Editing a minibinder against a DUF2922 domain-containing protein

The starting design was a 91-residue minibinder that laid one strand and one helix against its target, a DUF2922 domain-containing protein from Bacillaceae. All structures and binding effects described here were computed, not measured.

Target sequence: MFTLELIFLNEEGSKVKVSVDDPRAGLTQVEMEGAMDTIIAANVFTSKGGNFVSKDSARIVERNVTEFEIA

Starting design: SEEEYALFIRGKKGEEKIPAAWKLSPKLIEELSSLFRGPPMIAIRRIGSDEDEIRIVPLSRVEEDPEVREVIEKQPPEVRERVERLIREYQ

The predicted pose of the binder on its target:
Amino acid sequence: MFTLELIFLNEEGSKVKVSVDDPRAGLTQVEMEGAMDTIIAANVFTSKGGNFVSKDSARIVERNVTEFEIA
Amino acid sequence: SEEEYALFIRGKKGEEKIPAAWKLSPKLIEELSSLFRGPPMIAIRRIGSDEDEIRIVPLSRVEEDPEVREVIEKQPPEVRERVERLIREYQ
């Protein structure tokens, strides 16, 4: 399972995260940066430390789970 | 700490906003949708004591996601019924 994690800085300088489950395959750096810029400009997500003001980082996380039956 | 949640749904006719939640422009909805393979989605906000997180989840995964289901069940009945209808229509 893949998750796209977009990390922003708020007005207090704290990190806030927007997680996107099941992101599109083949996302480019340009596409991620553009989405982050649009999120900041829209100013619709609030945080305890104020609005999002800048981009910090972006990453794609893969999580794999193998379940075992335990009796 | 208290969790604060906002929901938005992208349906078959485009995006649908829950009143009094978030103001979402068509451009923002288009950009968020471009990060997916195009399915409808729900956004939830988790506000913890030291961390804020917004989690965007496709509707196809809502029935199996306990965090998203908890948020939906805490909504007013009118909002909950609307969200459940959209989930069925997506199927």

The binder's fourth strand paired with a target strand, with D52, I54 and I56 making backbone hydrogen bonds to target K17, S19 and D21. Its first helix set L28 and L32 against target I39, and L35 among target L4, V20, L27 and A35. At the edges, binder W22 touched target F45, while binder R55 and R61 formed salt bridges with target D21 and D22, respectively. Each design was made from the baseline, meaning the best design so far, and compared with it. Edited positions always belong to the binder.

The first design combined L to K at position 35, F to L at position 36 and D to E at position 52, and was predicted to keep about the same affinity. The lysine left leucine's hydrophobic pocket to lie against target G34 and A35, and the hydrogen bonds to target R24 disappeared. The other two positions kept their contacts. The contacts did not explain why these losses cost so little. The starting design remained the baseline.

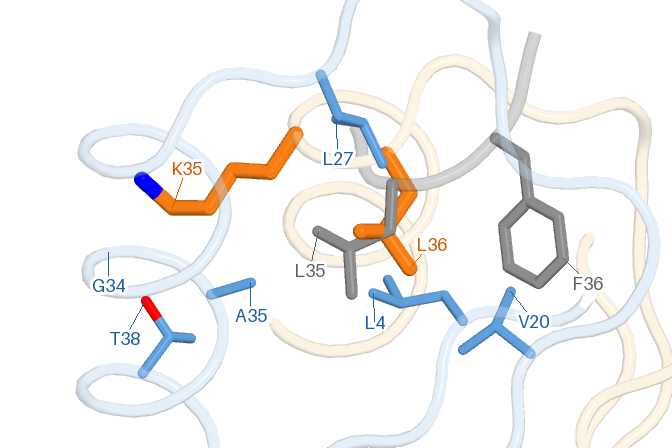
L to K at position 35 and F to L at position 36 near target V20, G34 and A35, with the old binder laid onto the new pose, old side chains gray, new ones orange and target residues blue. Throughout, dashed lines are the polar contacts of just the one model drawn; the discussion ignores those that don't recur across predictions.

Together, E to A at position 31, F to R at position 36 and M to F at position 41 were modelled as an affinity-enhancing change. The small alanine kept the contact with target T38 and added target A35, perhaps letting the two helices fit more closely. Arginine touched target V20 as phenylalanine had, and position 41 had no steady target contact. No edit could take the credit alone, and all three entered the baseline.

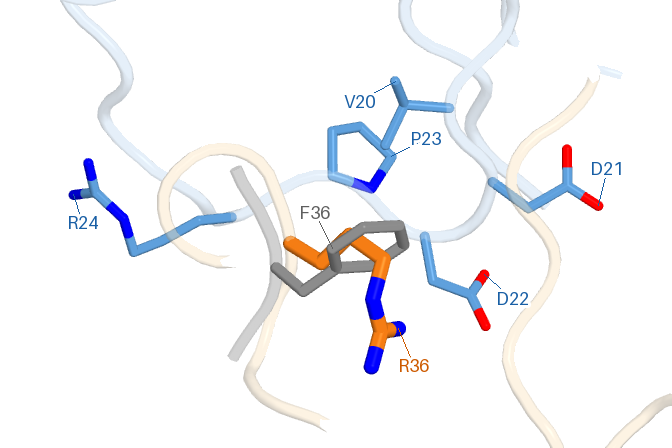
F to R at position 36, beside target V20 through R24.

With L to F at position 24, I to L at position 56 and I to L at position 87, the binder was expected to grip the target worse. Binder F24 reached target V44 as well as F45, binder L56 preserved the strand pairing, and position 87 stayed off the interface. Binder E53, however, lost its hydrogen bond to target S19, which may have outweighed the added packing.

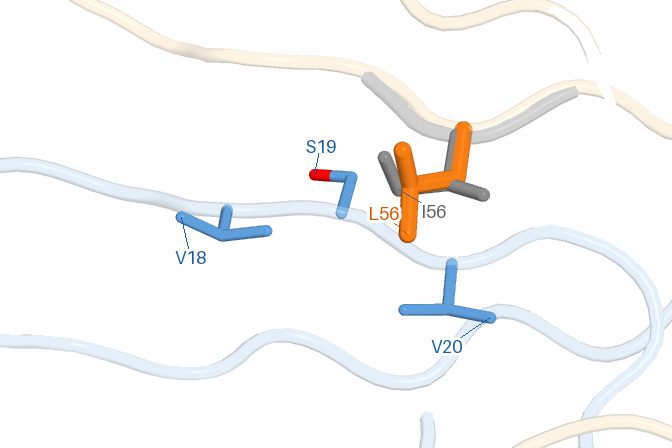
I to L at position 56, with target V18, S19 and V20.

In the screen, S to W at position 34, D to I at position 52 and I to S at position 56 were predicted to weaken binding greatly. Tryptophan added packing against target R24, L27 and E31, but isoleucine could not make aspartate's hydrogen bond to the backbone of target K48. Serine still touched target V20, though a small polar side chain probably covered it poorly. Contacts along the binder's helix also shifted, so the cause may have been shared.

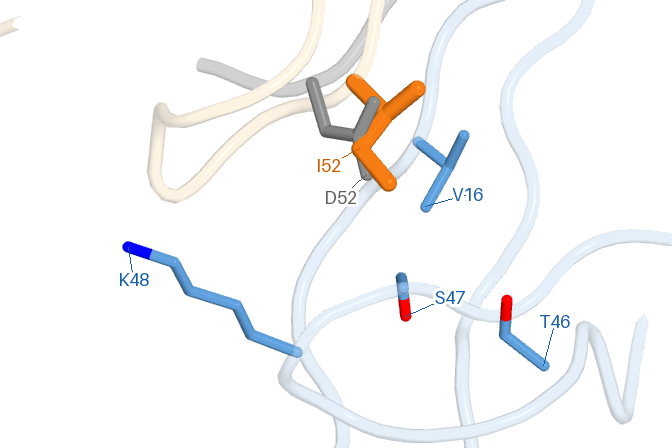
D to I at position 52, with target V16, S47 and K48.

Introducing R to Y at position 36, E to H at position 53 and I to L at position 54 lowered predicted binding. Tyrosine and leucine kept their predecessors' contacts. Histidine still lay against target K17 but lacked glutamate's salt bridge to it and the hydrogen bond to target S19. Losing that charge pair across the strands was the likeliest cost.

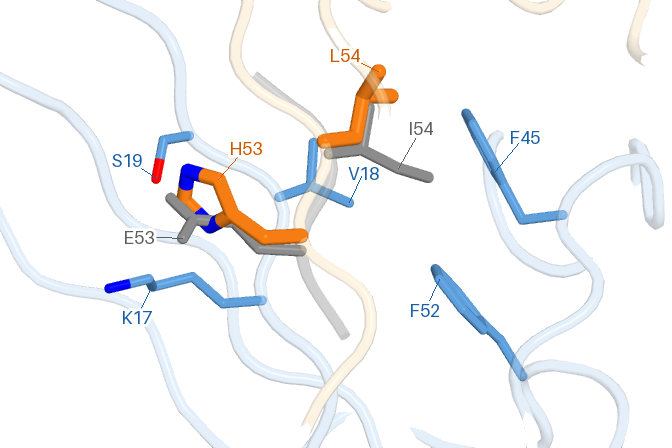
I to L at position 54 and E to H at position 53, with target K17, V18, S19 and F45.

The design with S to T at position 34, L to F at position 35 and R to E at position 61 underperformed the baseline in computed binding. Phenylalanine reached further across the pocket, adding target L6, M32 and I39. Meanwhile, glutamate replaced arginine's packing against target M1 and D22 with a negative charge close to that aspartate. Repulsion, crowding in the pocket or both could have been responsible.

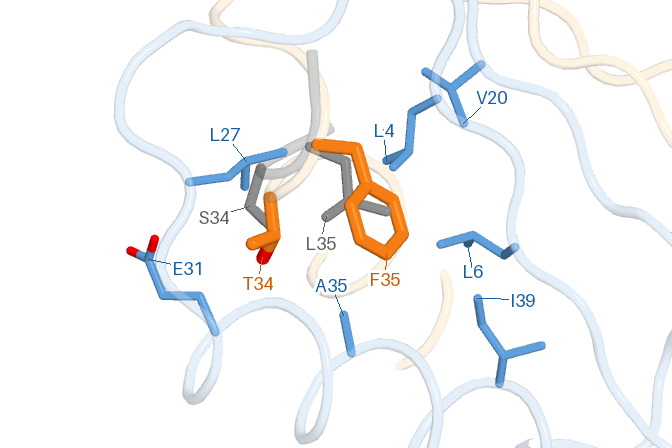
L to F at position 35 and S to T at position 34, with target L4, L6, V20, L27, A35 and I39.

The variant carrying R to E at position 36, E to Q at position 53 and I to Y at position 54 was predicted to lose affinity. Position 36 still touched target V20, but the neutral glutamine only grazed target K17. Tyrosine gained target F52 and hydrogen bonds to target T46, while giving up a backbone bond to target K17. The new contacts apparently did not make up for a less complete strand pairing.

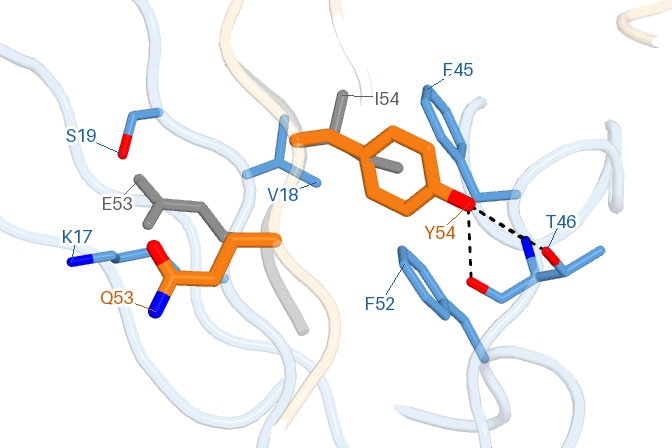
I to Y at position 54 and E to Q at position 53, with target K17, F45, T46 and F52.

K to R at position 74 with I to L at position 87 was modelled as a roughly affinity-neutral change. Both were conservative edits in helices without steady target contact. Binder L28 picked up a contact with target F45, to no clear benefit, and the edits were not kept.

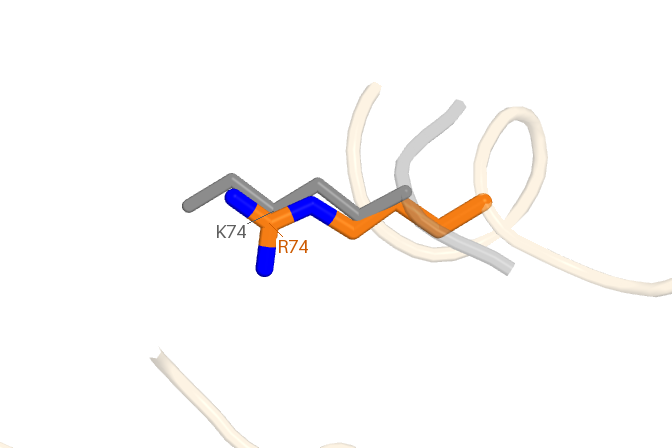
K to R at position 74, with no target residue near enough to draw.

With W to V at position 22 and R to E at position 61, the binder was expected to hold the target less well. Tryptophan had rested on target F45 and hydrogen-bonded to the backbone of target V44, whereas the smaller valine only touched the latter. Glutamate sat near both target D21 and D22, again suggesting that an acid suited this patch poorly.

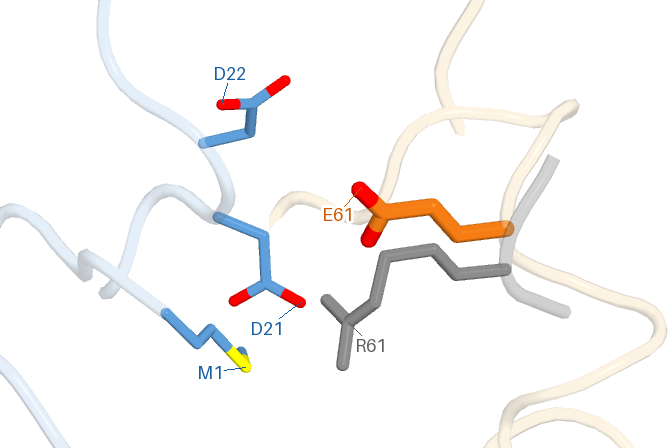
R to E at position 61, with target M1, D21 and D22.

The combination of S to D at position 34, L to E at position 35 and R to H at position 45 was predicted to weaken binding. Neither new acid made steady contact, and binder L28, A31 and L32 each lost packing against the target's helix. Histidine kept only the hydrogen bond to the backbone of target T46. The cost of burying charge probably pushed the binder's helix away from the hydrophobic surface.

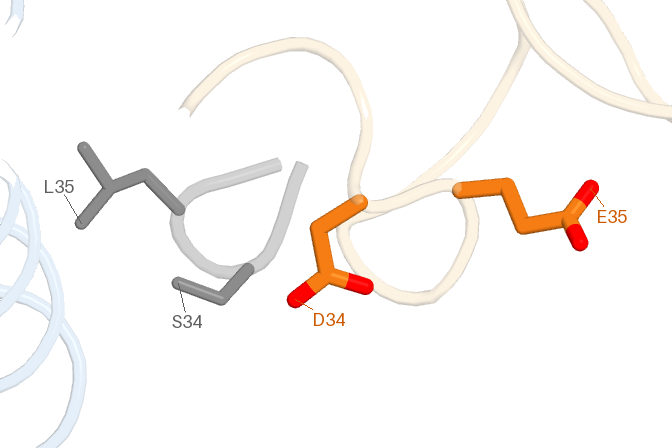
L to E at position 35 and S to D at position 34, with the old binder laid onto the new pose and no target residue near enough to draw.

Introducing L to E at position 28, S to P at position 34 and L to K at position 35 sharply lowered predicted binding. The complex could not be modelled reliably, so the new contacts were unknown. The leucines had covered hydrophobic target residues, including I39 and V20, and proline tends to disrupt helices. Lysine at position 35 had been tolerated in the first design, which pointed toward the other edits or the combination.

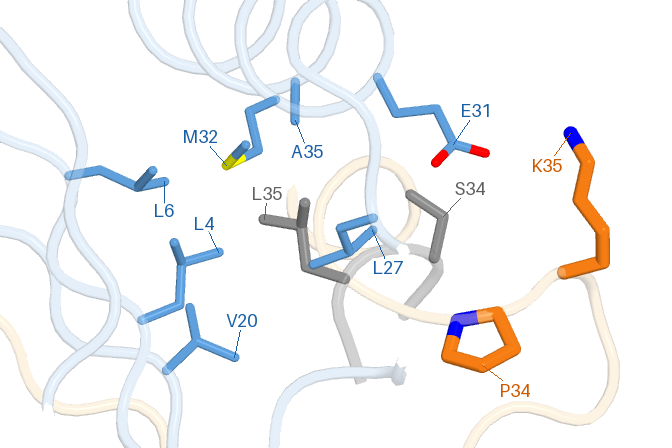
L to K at position 35 and S to P at position 34, laid onto the earlier design's pose near target L4, V20, L27 and A35.

The design with L to R at position 28, E to D at position 53 and R to K at position 61 fell far below the baseline in computed binding. It too had no dependable placement on the target. Two edits preserved charge, while the one at position 28 put a charge where leucine had met target I39 and A42. That made it the main suspect, although it was never tested alone.

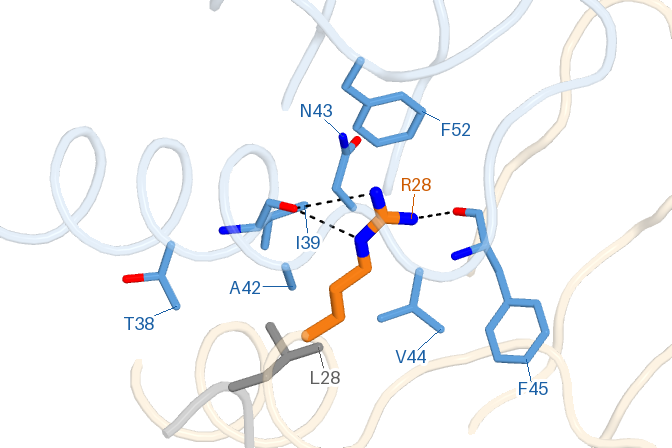
L to R at position 28, with target I39, A42, V44 and F45.

The variant with R to V at position 10, A to G at position 21 and R to Q at position 45 was predicted to gain affinity. Positions 10 and 21 had no steady target contact. Glutamine kept the hydrogen bond to the backbone of target T46 but dropped arginine's other contacts there, and binder D50 gained a salt bridge with target K48. Removing two positive charges may have favored the approach of that lysine. This design became the baseline.

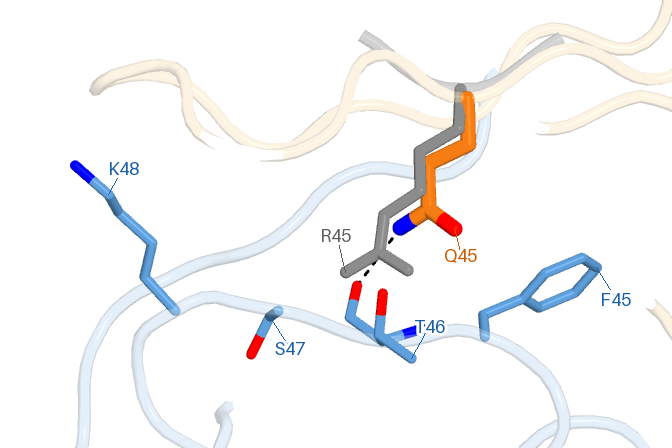
R to Q at position 45, with target F45 through K48.

With S to F at position 34 and R to K at position 36, the binder's predicted grip worsened. Phenylalanine lay against target R24, L27 and E31 but lacked the backbone hydrogen bond that serine had made to the first of these. Lysine settled against target V20, which arginine had only brushed. As with tryptophan at position 34, extra packing brought no evident reward.

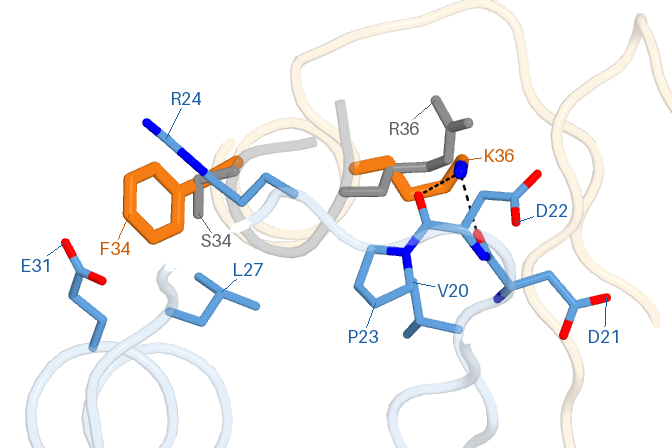
R to K at position 36 and S to F at position 34, with target V20, R24, L27 and E31.

In the screen, I to S at position 18, L to F at position 24 and I to L at position 56 were predicted to weaken binding. Position 18 made no steady target contact, binder F24 again covered target V44 and F45, and binder L56 kept isoleucine's contacts. Elsewhere, binder L28 lost target V44, and binder D52 lost its backbone bond to target K17. The larger ring may have displaced a useful neighbor.

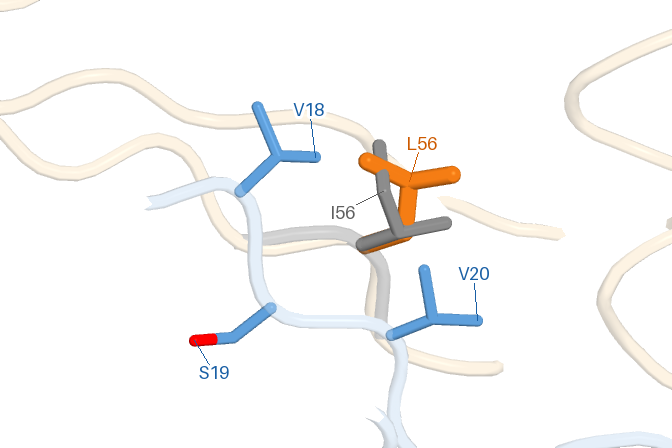
I to L at position 56, beside target V18, S19 and V20.

Introducing A to E at position 31 and R to F at position 36 lowered computed binding. Both edits restored starting residues. Glutamate gave up the contact with target A35, while phenylalanine rested on target V20 and P23. This reversal suggested that binder A31, R36 or both had contributed to the earlier gain.

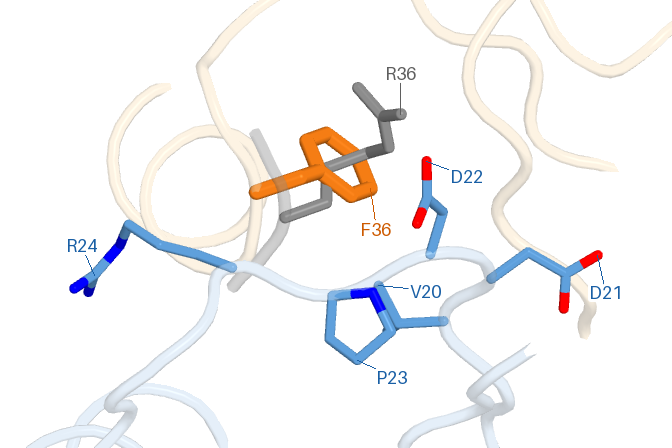
R to F at position 36, with target V20 through R24.

The design with E to L at position 4 and I to L at position 56 outperformed the baseline in predicted binding. Position 4 had no steady target contact, and binder L56 kept the backbone bonds to target S19 and D21 and the packing against target V20. Binder W22 gained target V44, while binder D50 lost its salt bridge. These contacts did not explain the improvement, but the result suggested that leucine at position 56 was not itself behind the earlier losses. Both edits were carried forward.

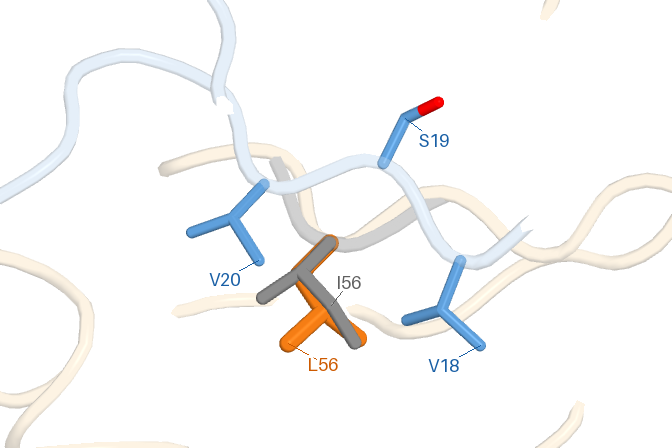
I to L at position 56, shown against target V18, S19 and V20.

The variant with R to Y at position 36 and E to N at position 53 was predicted to lose a great deal of affinity. Tyrosine touched target V20 and hydrogen-bonded to the backbone of target D21. The short, neutral asparagine, however, lost both the salt bridge to target K17 and the hydrogen bond to target S19. Every design that replaced binder E53 had fared worse, though always with other edits present.

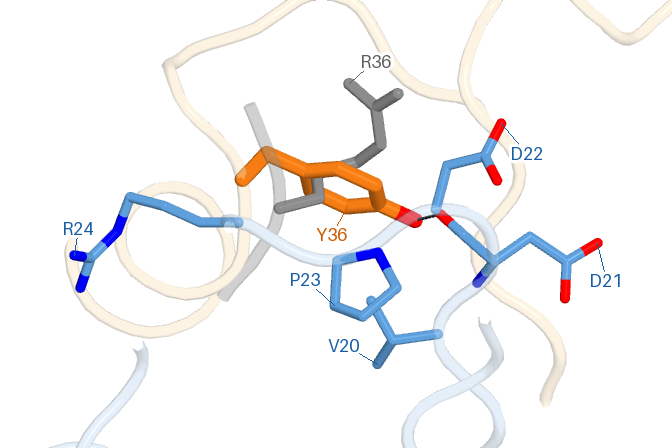
R to Y at position 36, with target V20 through R24.

Together, F to I at position 8, L to M at position 35 and R to K at position 37 were modelled as a strongly affinity-reducing change. Isoleucine lost phenylalanine's contact with target F45. Methionine kept the pocket contacts and added target L6, and lysine gained a backbone bond to target D22. The lost aromatic packing or methionine's flexibility may have mattered, but the contacts did not account for so large a drop.

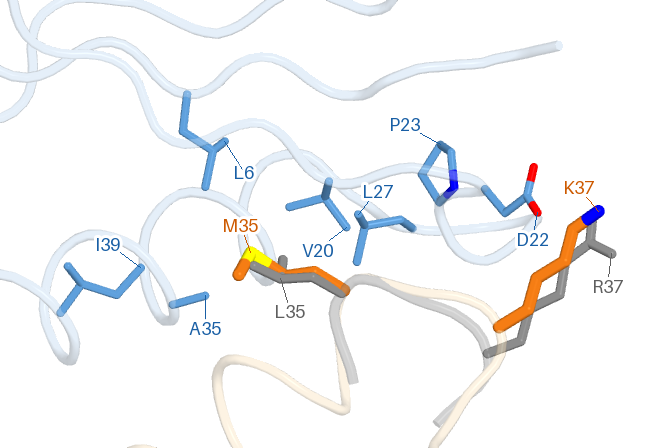
L to M at position 35 and R to K at position 37, with target L6, V20, D22, L27 and A35.

The best design overall was the one that added E to L at position 4 and I to L at position 56. It also carried V10, G21, A31, R36, F41 and Q45 from earlier baselines. Its interface was modelled with confidence, and its predicted binding was far better than that of the starting design.

Final design: SEELYALFIVGKKGEEKIPAGWKLSPKLIEALSSLRRGPPFIAIQRIGSDEDEIRLVPLSRVEEDPEVREVIEKQPPEVRERVERLIREYQ

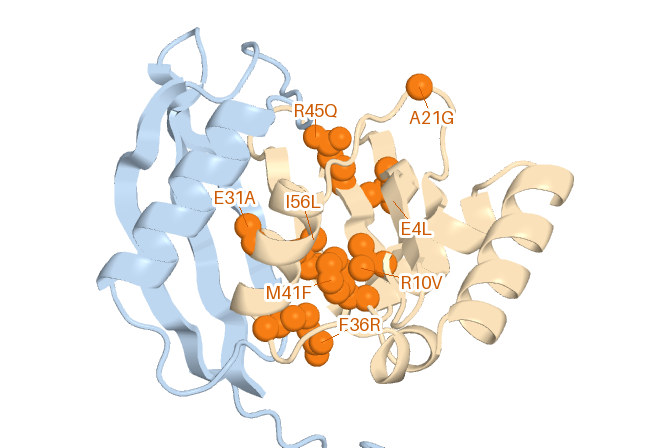
The whole final complex, with the target pale blue, the binder pale orange and side chains that differ from the start as orange spheres.

Against this target, the predictions favored a binder strand paired through positions 52 to 56, with glutamate at 53 facing target K17 and S19, isoleucine at 54 over target V18 and F45, and leucine or isoleucine at 56 over target V20. On the binder's helix they favored leucines at 28, 32 and 35 for the hydrophobic surface, with small residues at 31 and 34. Around that core, the best design held aromatics at 8 and 22 against target F45, glutamine at 45 for the backbone of target T46, and arginines at 36, 55 and 61 near the acidic target D21 and D22.

Because edits came in groups, the cautions remained inferences. The predictions disfavored charge at position 28, acids at 34, 35 or 61, bulky rings at 24 or 34, serine at 56, and any tested replacement of binder E53. Designs that added contacts through larger side chains often fared worse than those that preserved the strand pairing and complementary charges.